# Design review: a nanobody against riboflavin kinase

The target is a Streptomycetaceae riboflavin kinase, the enzyme that converts riboflavin to flavin mononucleotide. The site spans strands, helices and loops, and mixes nonpolar surface with charged side chains.

Target sequence: MAEFPSTPLVGTVVHGAGRGKGLGFPTANLSPAPGTAVPPPAIYSGWLARPAIGGVHRATISIGTNPTFGDSSEVHVEVHCHDTSDDLYGERVELWFVARLRDTEKFADVDDLLRAAREDVRRSDALLASAPRPATPTP

Starting nanobody: QLQLVESGGGLVQAGGSMRLSCAASGTIGPDEEGWHRQAPGKQRELVAKIRDDGTEADDSVKGRFTISRDNTKNTVYLQMNSLKVEDTAVYYCAATVGYFYNLEYWGQGTQVTVSS

Co-folded model of the target and the binder:
């Protein structure tokens, strides 16, 4: 159904999500494994799989550059899990992409950002309801 | 919202040191903070950044500039040592907040002039 690779984006969660928590949309930053394919920059709907505990979560994923604090060639992977507030720091996870939602966007104020974030989650949930859930990876 | 206010700029002799400060205030906390600079006739460039899990500095200033944060004062510092004339620029504090780096805040800028 999706035009994404049949293998997940594998990465390790690095620190960075704690401060966005006050907005109600905590995100985790991923350091992709070397050689892992990364989709073009955009906001995506998909699944976050946790092999360590056998868990799978609905997710909204950002692939982008960080023009404020990043190298323009550096790709940043961020994920917001819809149904967990677990601290994933240091955990190896897999992202299974389902659909592209929108281009990245900068906002001028918090209310516009929150409105967009809520819509992202709503659209992602709707797409995931009819999408195949990934199997838990084996060790 | 978030407001950033820089201070500490001015005139300094080459080889000297200077510390810039960026005080943050507001209803939300930033995920990433840092400093950019813009020299006359050049584009704004990243100097250094800080997150809860570490710091990074541009190669052109590594070993000379150090970024740090005092959480009790909500203030980020840029310690600039061994200053060179090419470090002359307006220095801007910046922060990003929240969901997917979608909110971006900037200070007003503070002039740093390094004389030979």
């Amino acid at each position: 159904m999706a035009e994404f690779p049949s293998t997940p984006l594998v990465g390790t969660v690095v620190h960075g999500a704690g401060r966005g928590k006050g907005l109600g949309f905590p995100t985790a930053n991923l350091s992709p494994a070397p050689g892992t394919a990364v989709p073009p920059p955009a906001i995506y709907s998909g699944w976050l799989a946790r092999p360590a505990i056998g868990g799978v979560h609905r997710a909204t994923i950002s692939i982008g550059t960080n023009p404020t604090f990043g190298d323009s060639s550096e790709v940043h992977v961020e994920v917001h899990c819809h149904d967990t507030s677990d601290d994933l720091y240091g955990e190896r996870v897999e992202l299974w992409f389902v659909a592209r939602l929108r281009d990245t966007e900068k906002f001028a104020d918090v209310d516009d950002l929150l409105r967009a974030a809520r819509e992202d989650v709503r659209r992602s949930d709707a797409l995931l309801a009819s999408a195949p859930r990934p199997a838990t990876p084996t060790p | 919202q978030l407001q950033l206010v820089e201070s500490g700029g001015g005139l300094v002799q080459a080889g000297g040191s200077m510390r810039l400060s960026c005080a943050a205030s507001g209803t939300i906390g930033p995920d990433e903070e840092g400093w950019h600079r813009q020299a006359p006739g050049k584009q704004r460039e990243l100097v250094a950044k800080i997150r809860d899990d570490g710091t990074e500095a541009d190669d052109s200033v590594k070993g000379r500039f150090t970024i740090s944060r005092d959480n009790t004062k909500n203030t980020v510092y840029l310690q600039m040592n061994s200053l060179k004339v090419e470090d002359t620029a307006v220095y801007y504090c910046a922060a990003t907040v929240g969901y997917f780096y979608n909110l971006e805040y900037w200070g007003q800028g503070t002039q740093v002039t390094v004389s030979s």

All structures and outcomes here come from computed models assessed at the interface, not from measurements. Numbering is sequential along each chain rather than by an antibody scheme, and residues are the binder's unless assigned to the target. Each mutant is compared with its parent, the best design so far.

## CDR3 and CDR1 around target Arg19

Given Gly98Tyr/Tyr99Phe, the nanobody is predicted to bind better, and this mutant becomes the parent. Gly98 only grazes the target, whereas Tyr98 rests on target Asn66 and hydrogen-bonds through its backbone to target Arg19. As the pose shifts, position 99 gives up a hydrogen bond to target Asp120 and settles among target Gly20, Leu23, Phe25, Leu113 and Leu114. These nonpolar surroundings plausibly suit a ring without a hydroxyl, though either mutation could supply the gain.

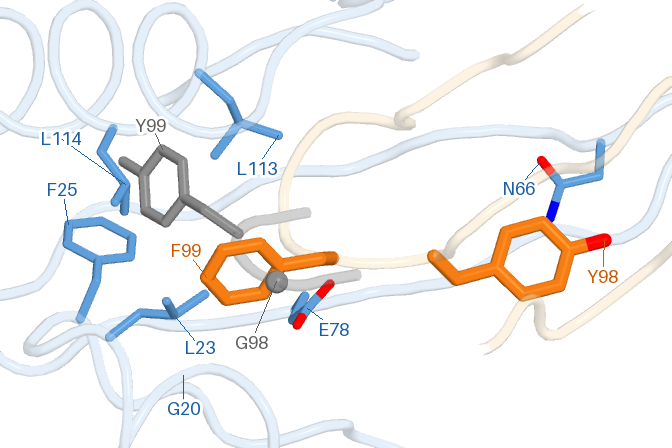
Gly98Tyr/Tyr99Phe, with old side chains in gray, new ones in orange, and target residues including Leu23, Phe25, Asn66 and Leu113 in blue. These views use one predicted model apiece and draw its polar contacts as dashes; a bond that most other predictions lack is treated as absent in the text.

Gly29Thr/Glu33Met/Tyr98His/Asn102Glu is flagged as probably tighter in the model and is carried forward. His98 adds a hydrogen bond to target Asn66, while position 102 loses its own. Glu102 keeps the backbone pairing with target Phe107, extends it to target Glu105 and lies against target Lys106, whose positive charge may favor an acid. Thr29 retains the backbone bond to target Arg19, and position 33 has no lasting contact before or after.

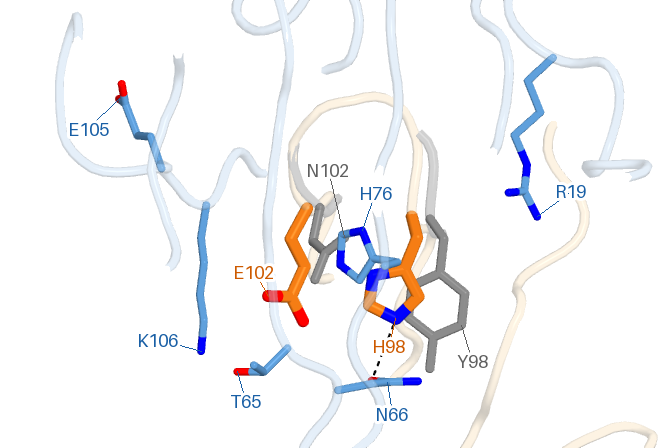
Tyr98His/Asn102Glu beside target Arg19, Asn66, Glu105 and Lys106.

According to the structural model, Ile28Trp/Asp53Gly/His98Tyr increases binding, making it the new parent. Ile28 only brushes target Arg19, but the larger Trp28 covers target Arg19, Leu23 and Val110. Tyr98 keeps histidine's hydrogen bonds and also reaches target His76, while position 53 remains without a steady partner. Elsewhere, Glu102 gains a salt bridge to target Lys106. Added aromatic packing is a reasonable explanation, although no mutation is isolated.

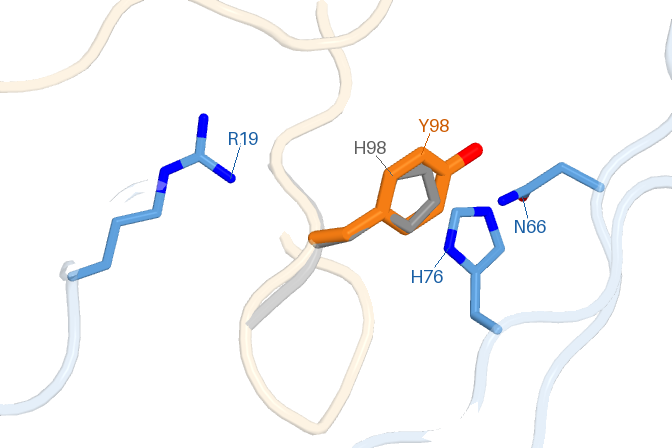
His98Tyr with target Arg19, Asn66 and His76.

The computed binding call for Thr29Asp/Asp31Trp/Val97Tyr is a large loss, so the parent stays. Positions 29 and 97 keep their contacts with target Arg19, but Trp31 trades a salt bridge to that arginine for packing against target His76. Trp28 also loses its packing. Bulk at these positions seems a poor substitute for the original CDR1 arrangement.

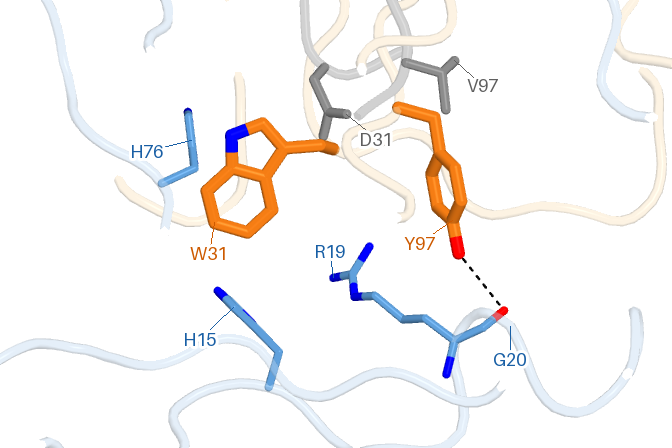
Asp31Trp/Val97Tyr near target His15, Arg19, Gly20 and His76.

## The CDR3 tip and the CDR2 flank

The Phe99Tyr/Tyr101Trp mutant is classed, by prediction, as strongly affinity-reducing and is dropped. Tyr99 keeps phenylalanine's neighbors and adds a hydrogen bond to the backbone of target Phe25. Trp101 still packs broadly but loses tyrosine's hydrogen bonds to target Arg102 and Asp120. The cost may lie in those lost bonds, in burying a hydroxyl among nonpolar residues at position 99, or both.

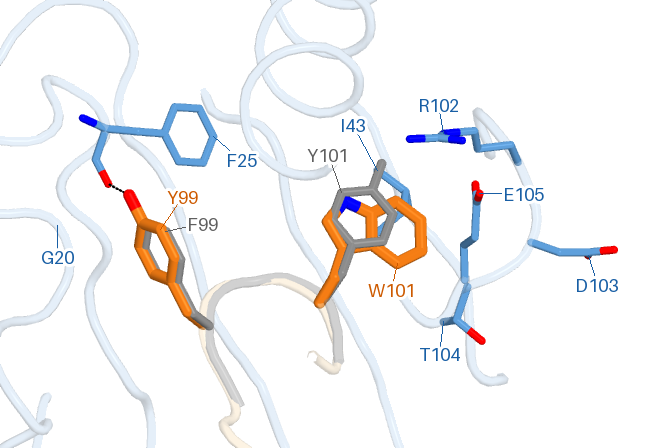
Phe99Tyr/Tyr101Trp among target Phe25, Ile43, Arg102 and Thr104.

With Gly54Ala/Thr55Asp/Phe100Leu, the nanobody is expected to bind worse, and the parent is kept. Positions 54 and 55 have no stable contacts in either form. Leu100 preserves the backbone hydrogen bonds to target Ser62 and Glu78 and picks up target Thr27, but loses target Thr60, Ile61, Val79 and Ala117. Leucine probably fills this pocket less completely than a ring does.

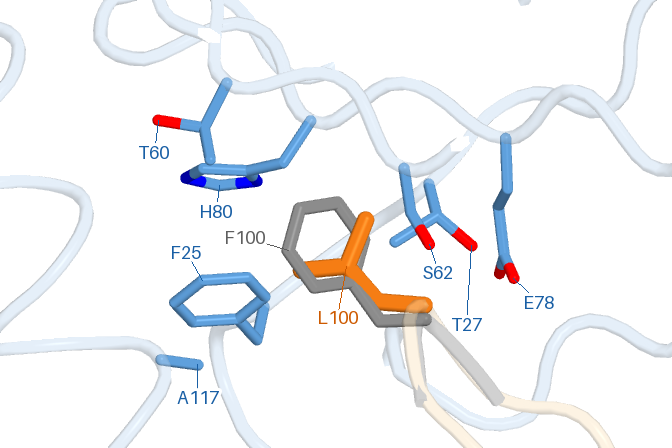
Phe100Leu with target Phe25, Thr60, Ser62, Glu78 and Ala117.

Arg51Ser/Gly54Leu/Tyr98Gln is flagged as probably indistinguishable from the parent in predicted binding and is not adopted. Arg51's salt bridge to target Glu74 disappears, while Ser51 and Leu54 both meet target Phe69. Gln98 keeps the backbone bond to target Arg19 but loses target Asn66 and His76. Either the new packing offsets the losses, or the lost contacts contribute little.

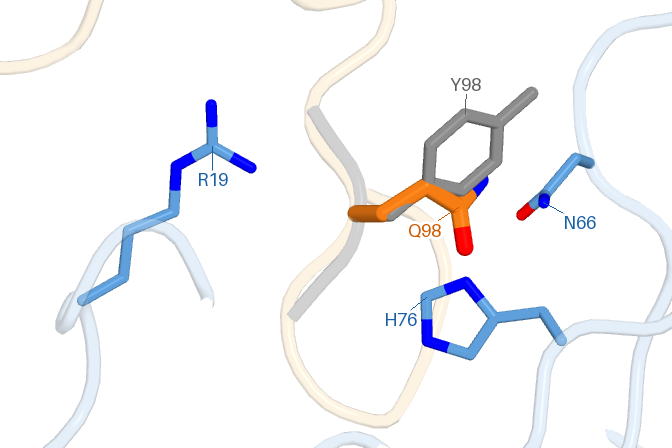
Tyr98Gln beside target Arg19, Asn66 and His76.

In the structural model, Lys49Arg/Tyr98Ser/Phe100Asn/Glu102Ser greatly decreases binding and is set aside. The pose shifts, Ser98 makes only glancing contacts, and Ser102 loses the salt bridge to target Lys106. Asn100 hydrogen-bonds to target Ser62 but gives up the ring's nonpolar packing. Arg49, replacing a scarcely engaged lysine, reaches target Phe69 and Glu74, apparently too little compensation for the smaller CDR3 side chains.

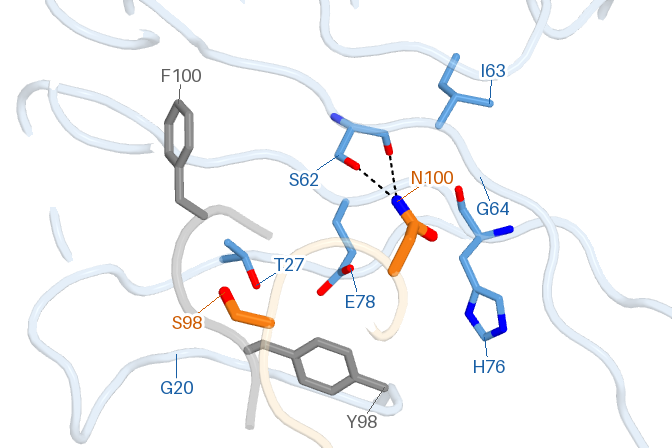
Tyr98Ser/Phe100Asn near target Gly20, Ser62, His76 and Glu78, with the old binder laid onto the new pose.

For Trp28Leu/Arg51Lys/Tyr98Pro/Phe99Leu, the predicted call is a large loss, leaving the parent in place. Lys51 preserves the salt bridge to target Glu74, and Pro98 the backbone bond to target Arg19. Leu28, however, has no steady contact, and Leu99 no longer reaches target Gly20, Phe25, Val110 or Leu114. This suggests that size matters as well as hydrophobicity, though proline may also strain the loop.

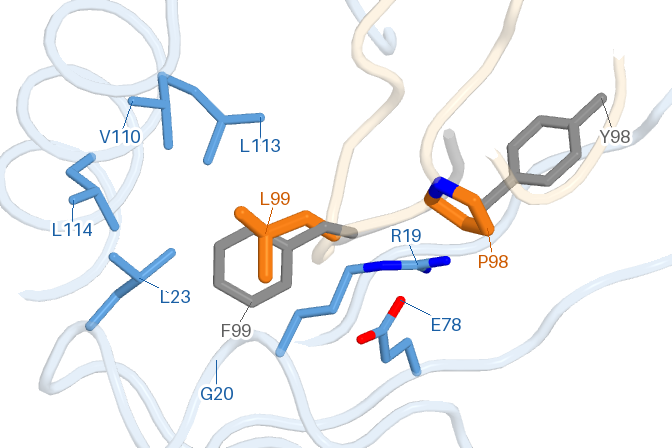
Tyr98Pro/Phe99Leu with target Arg19, Leu23, Val110, Leu113 and Leu114.

Glu56Leu/Tyr101Leu/Glu102Asp is classified as affinity-reducing in the model and is not kept. Leu56 touches target Phe69 just as glutamate does. Leu101 retains much of the nonpolar packing but cannot reproduce the hydroxyl's bonds to target Arg102 and Asp120. Asp102 keeps its backbone pairing yet loses target Lys106, presumably because the shorter acid falls out of reach.

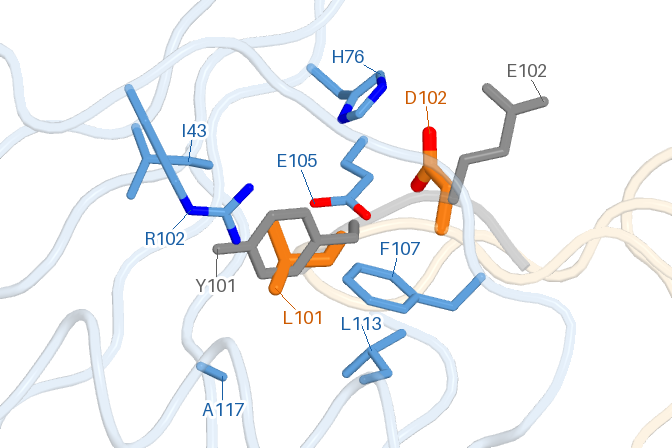
Tyr101Leu/Glu102Asp among target Ile43, Arg102, Phe107 and Leu113.

If given Gly53Glu/Phe99Arg/Phe100Tyr, the nanobody is predicted to bind far worse, so the parent stands. Position 53 still has no partner, and Tyr100 keeps its backbone bonds with reduced packing. Arg99 loses phenylalanine's nonpolar contacts, the pose shifts, and Trp28, Thr29 and Val97 disengage from target Arg19. A charge probably fits poorly in the leucine-lined pocket, though its effect is not separated from the others.

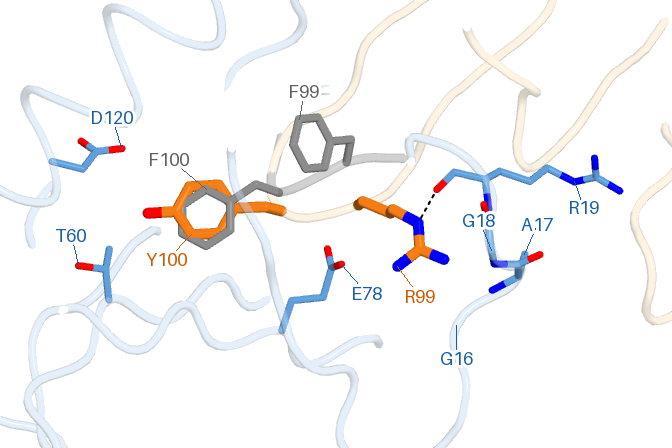
Phe99Arg/Phe100Tyr near target Arg19, Thr60, Glu78 and Asp120.

## CDR3 along target Phe107 and the strands

The modelled binding call for Tyr98Asp/Leu103Val is a large loss, and the mutant is discarded. Asp98 holds the backbone bond to target Arg19 but loses target Asn66 and His76. Val103 gains target Ala108 while losing target Leu113. Gln98 sheds the same contacts in a neutral mutant, so the new negative charge or the shorter side chain at 103 is the likelier cause.

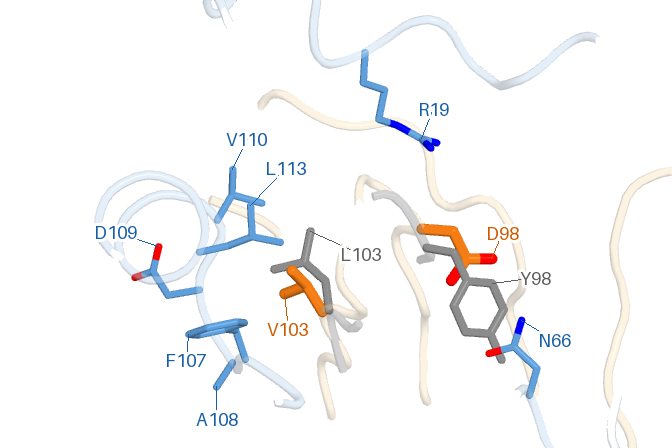
Tyr98Asp/Leu103Val with target Arg19, Asn66, Phe107 and Leu113.

Arg51Met/Thr55Ile/Glu102Tyr/Leu103Val is flagged in the prediction as probably much looser than the parent and goes no further. The salt bridges to target Glu74 and Lys106 both vanish, although Tyr102 adds hydrogen bonds to the backbones of target Thr65 and Glu105. Ile55 merely skims target Phe69. Val103 retains only target Asp109, losing target Phe107, Val110 and Leu113, which again suggests that leucine's reach is useful.

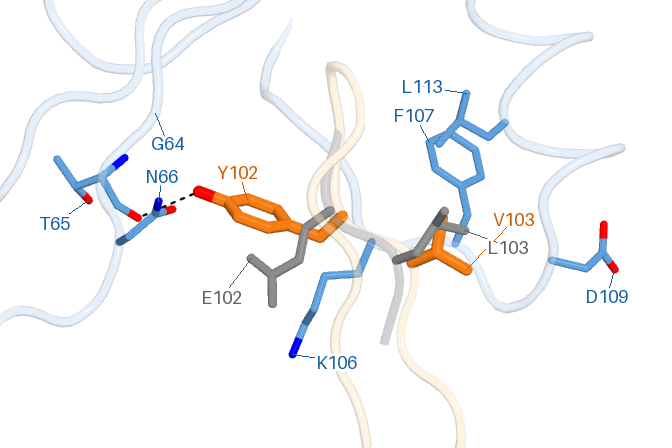
Glu102Tyr/Leu103Val beside target Thr65, Lys106, Phe107 and Asp109.

The structural model has Arg51Gln/Phe100Tyr/Tyr101Ala/Glu102Tyr decreasing binding, so the parent is retained. The same salt bridges are lost, and Ala101 keeps only target Phe107 and Leu113. Tyr100 takes over contacts with target Ile43 and Asp120 that belong to Tyr101 in the parent, which may soften the cost of removing that ring.

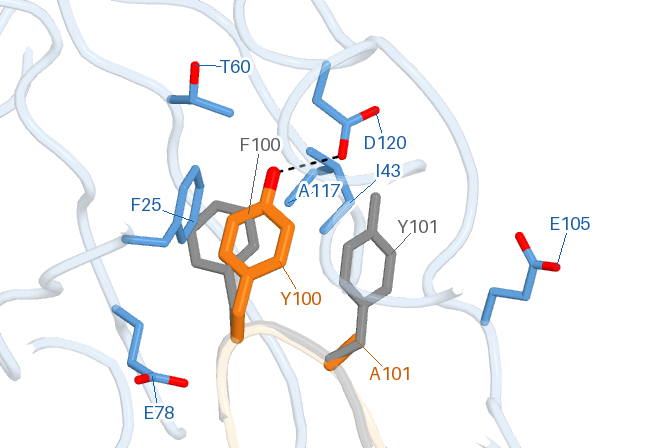
Phe100Tyr/Tyr101Ala among target Phe25, Ile43, Ala117 and Asp120.

The predicted classification of Gly54Arg/Phe100Ile is strongly affinity-reducing, and the parent is unchanged. Arg54 makes a salt bridge to target Glu74 where glycine has no contact. Ile100 keeps its backbone bonds but packs only against target Phe25 and Thr27, and Tyr101 loses target Thr104 and Glu105. A β-branched side chain probably fits the ring's pocket poorly. The contacts do not fully explain why this mutant fares worse than the one carrying Leu100.

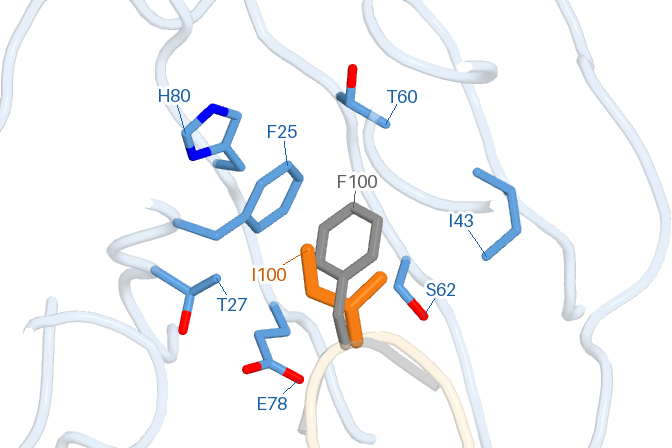
Phe100Ile with target Phe25, Thr27, Thr60, Ser62 and Glu78.

## The whole interface

The best design is the parent established by Ile28Trp/Asp53Gly/His98Tyr. Relative to the start, it carries Ile28Trp/Gly29Thr/Glu33Met/Asp53Gly/Gly98Tyr/Tyr99Phe/Asn102Glu and is predicted to bind far better, with a confidently modelled interface.

Final nanobody: QLQLVESGGGLVQAGGSMRLSCAASGTWTPDEMGWHRQAPGKQRELVAKIRDGGTEADDSVKGRFTISRDNTKNTVYLQMNSLKVEDTAVYYCAATVYFFYELEYWGQGTQVTVSS

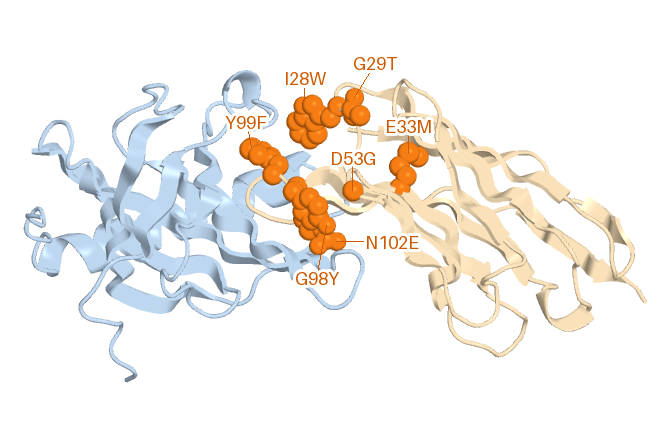
The final complex, with the target in pale blue, the binder in pale orange, and side chains that differ from the start as orange spheres.

Every mutant combines several mutations, so preferences at single positions are inferences. The predictions favor an interface carried by CDR3, with phenylalanine at 99 against target Leu23, Phe25 and Leu113, and phenylalanine at 100 against the strands. They favor tyrosine at 101 for its packing and its bonds to target Arg102 and Asp120, glutamate at 102 to reach target Lys106, and leucine at 103 against target Val110 and Leu113.

Around target Arg19, they favor a large ring at 28 and aspartate at 31. Tyrosine suits position 98, though histidine and glutamine appear tolerable. CDR2 looks more adaptable, but its new contacts never rescue a mutant that loses Phe100. The predictions argue against a hydroxyl, a charge or a smaller side chain at 99, replacing the rings at 100 and 101, and shortening the side chains at 28, 102 or 103.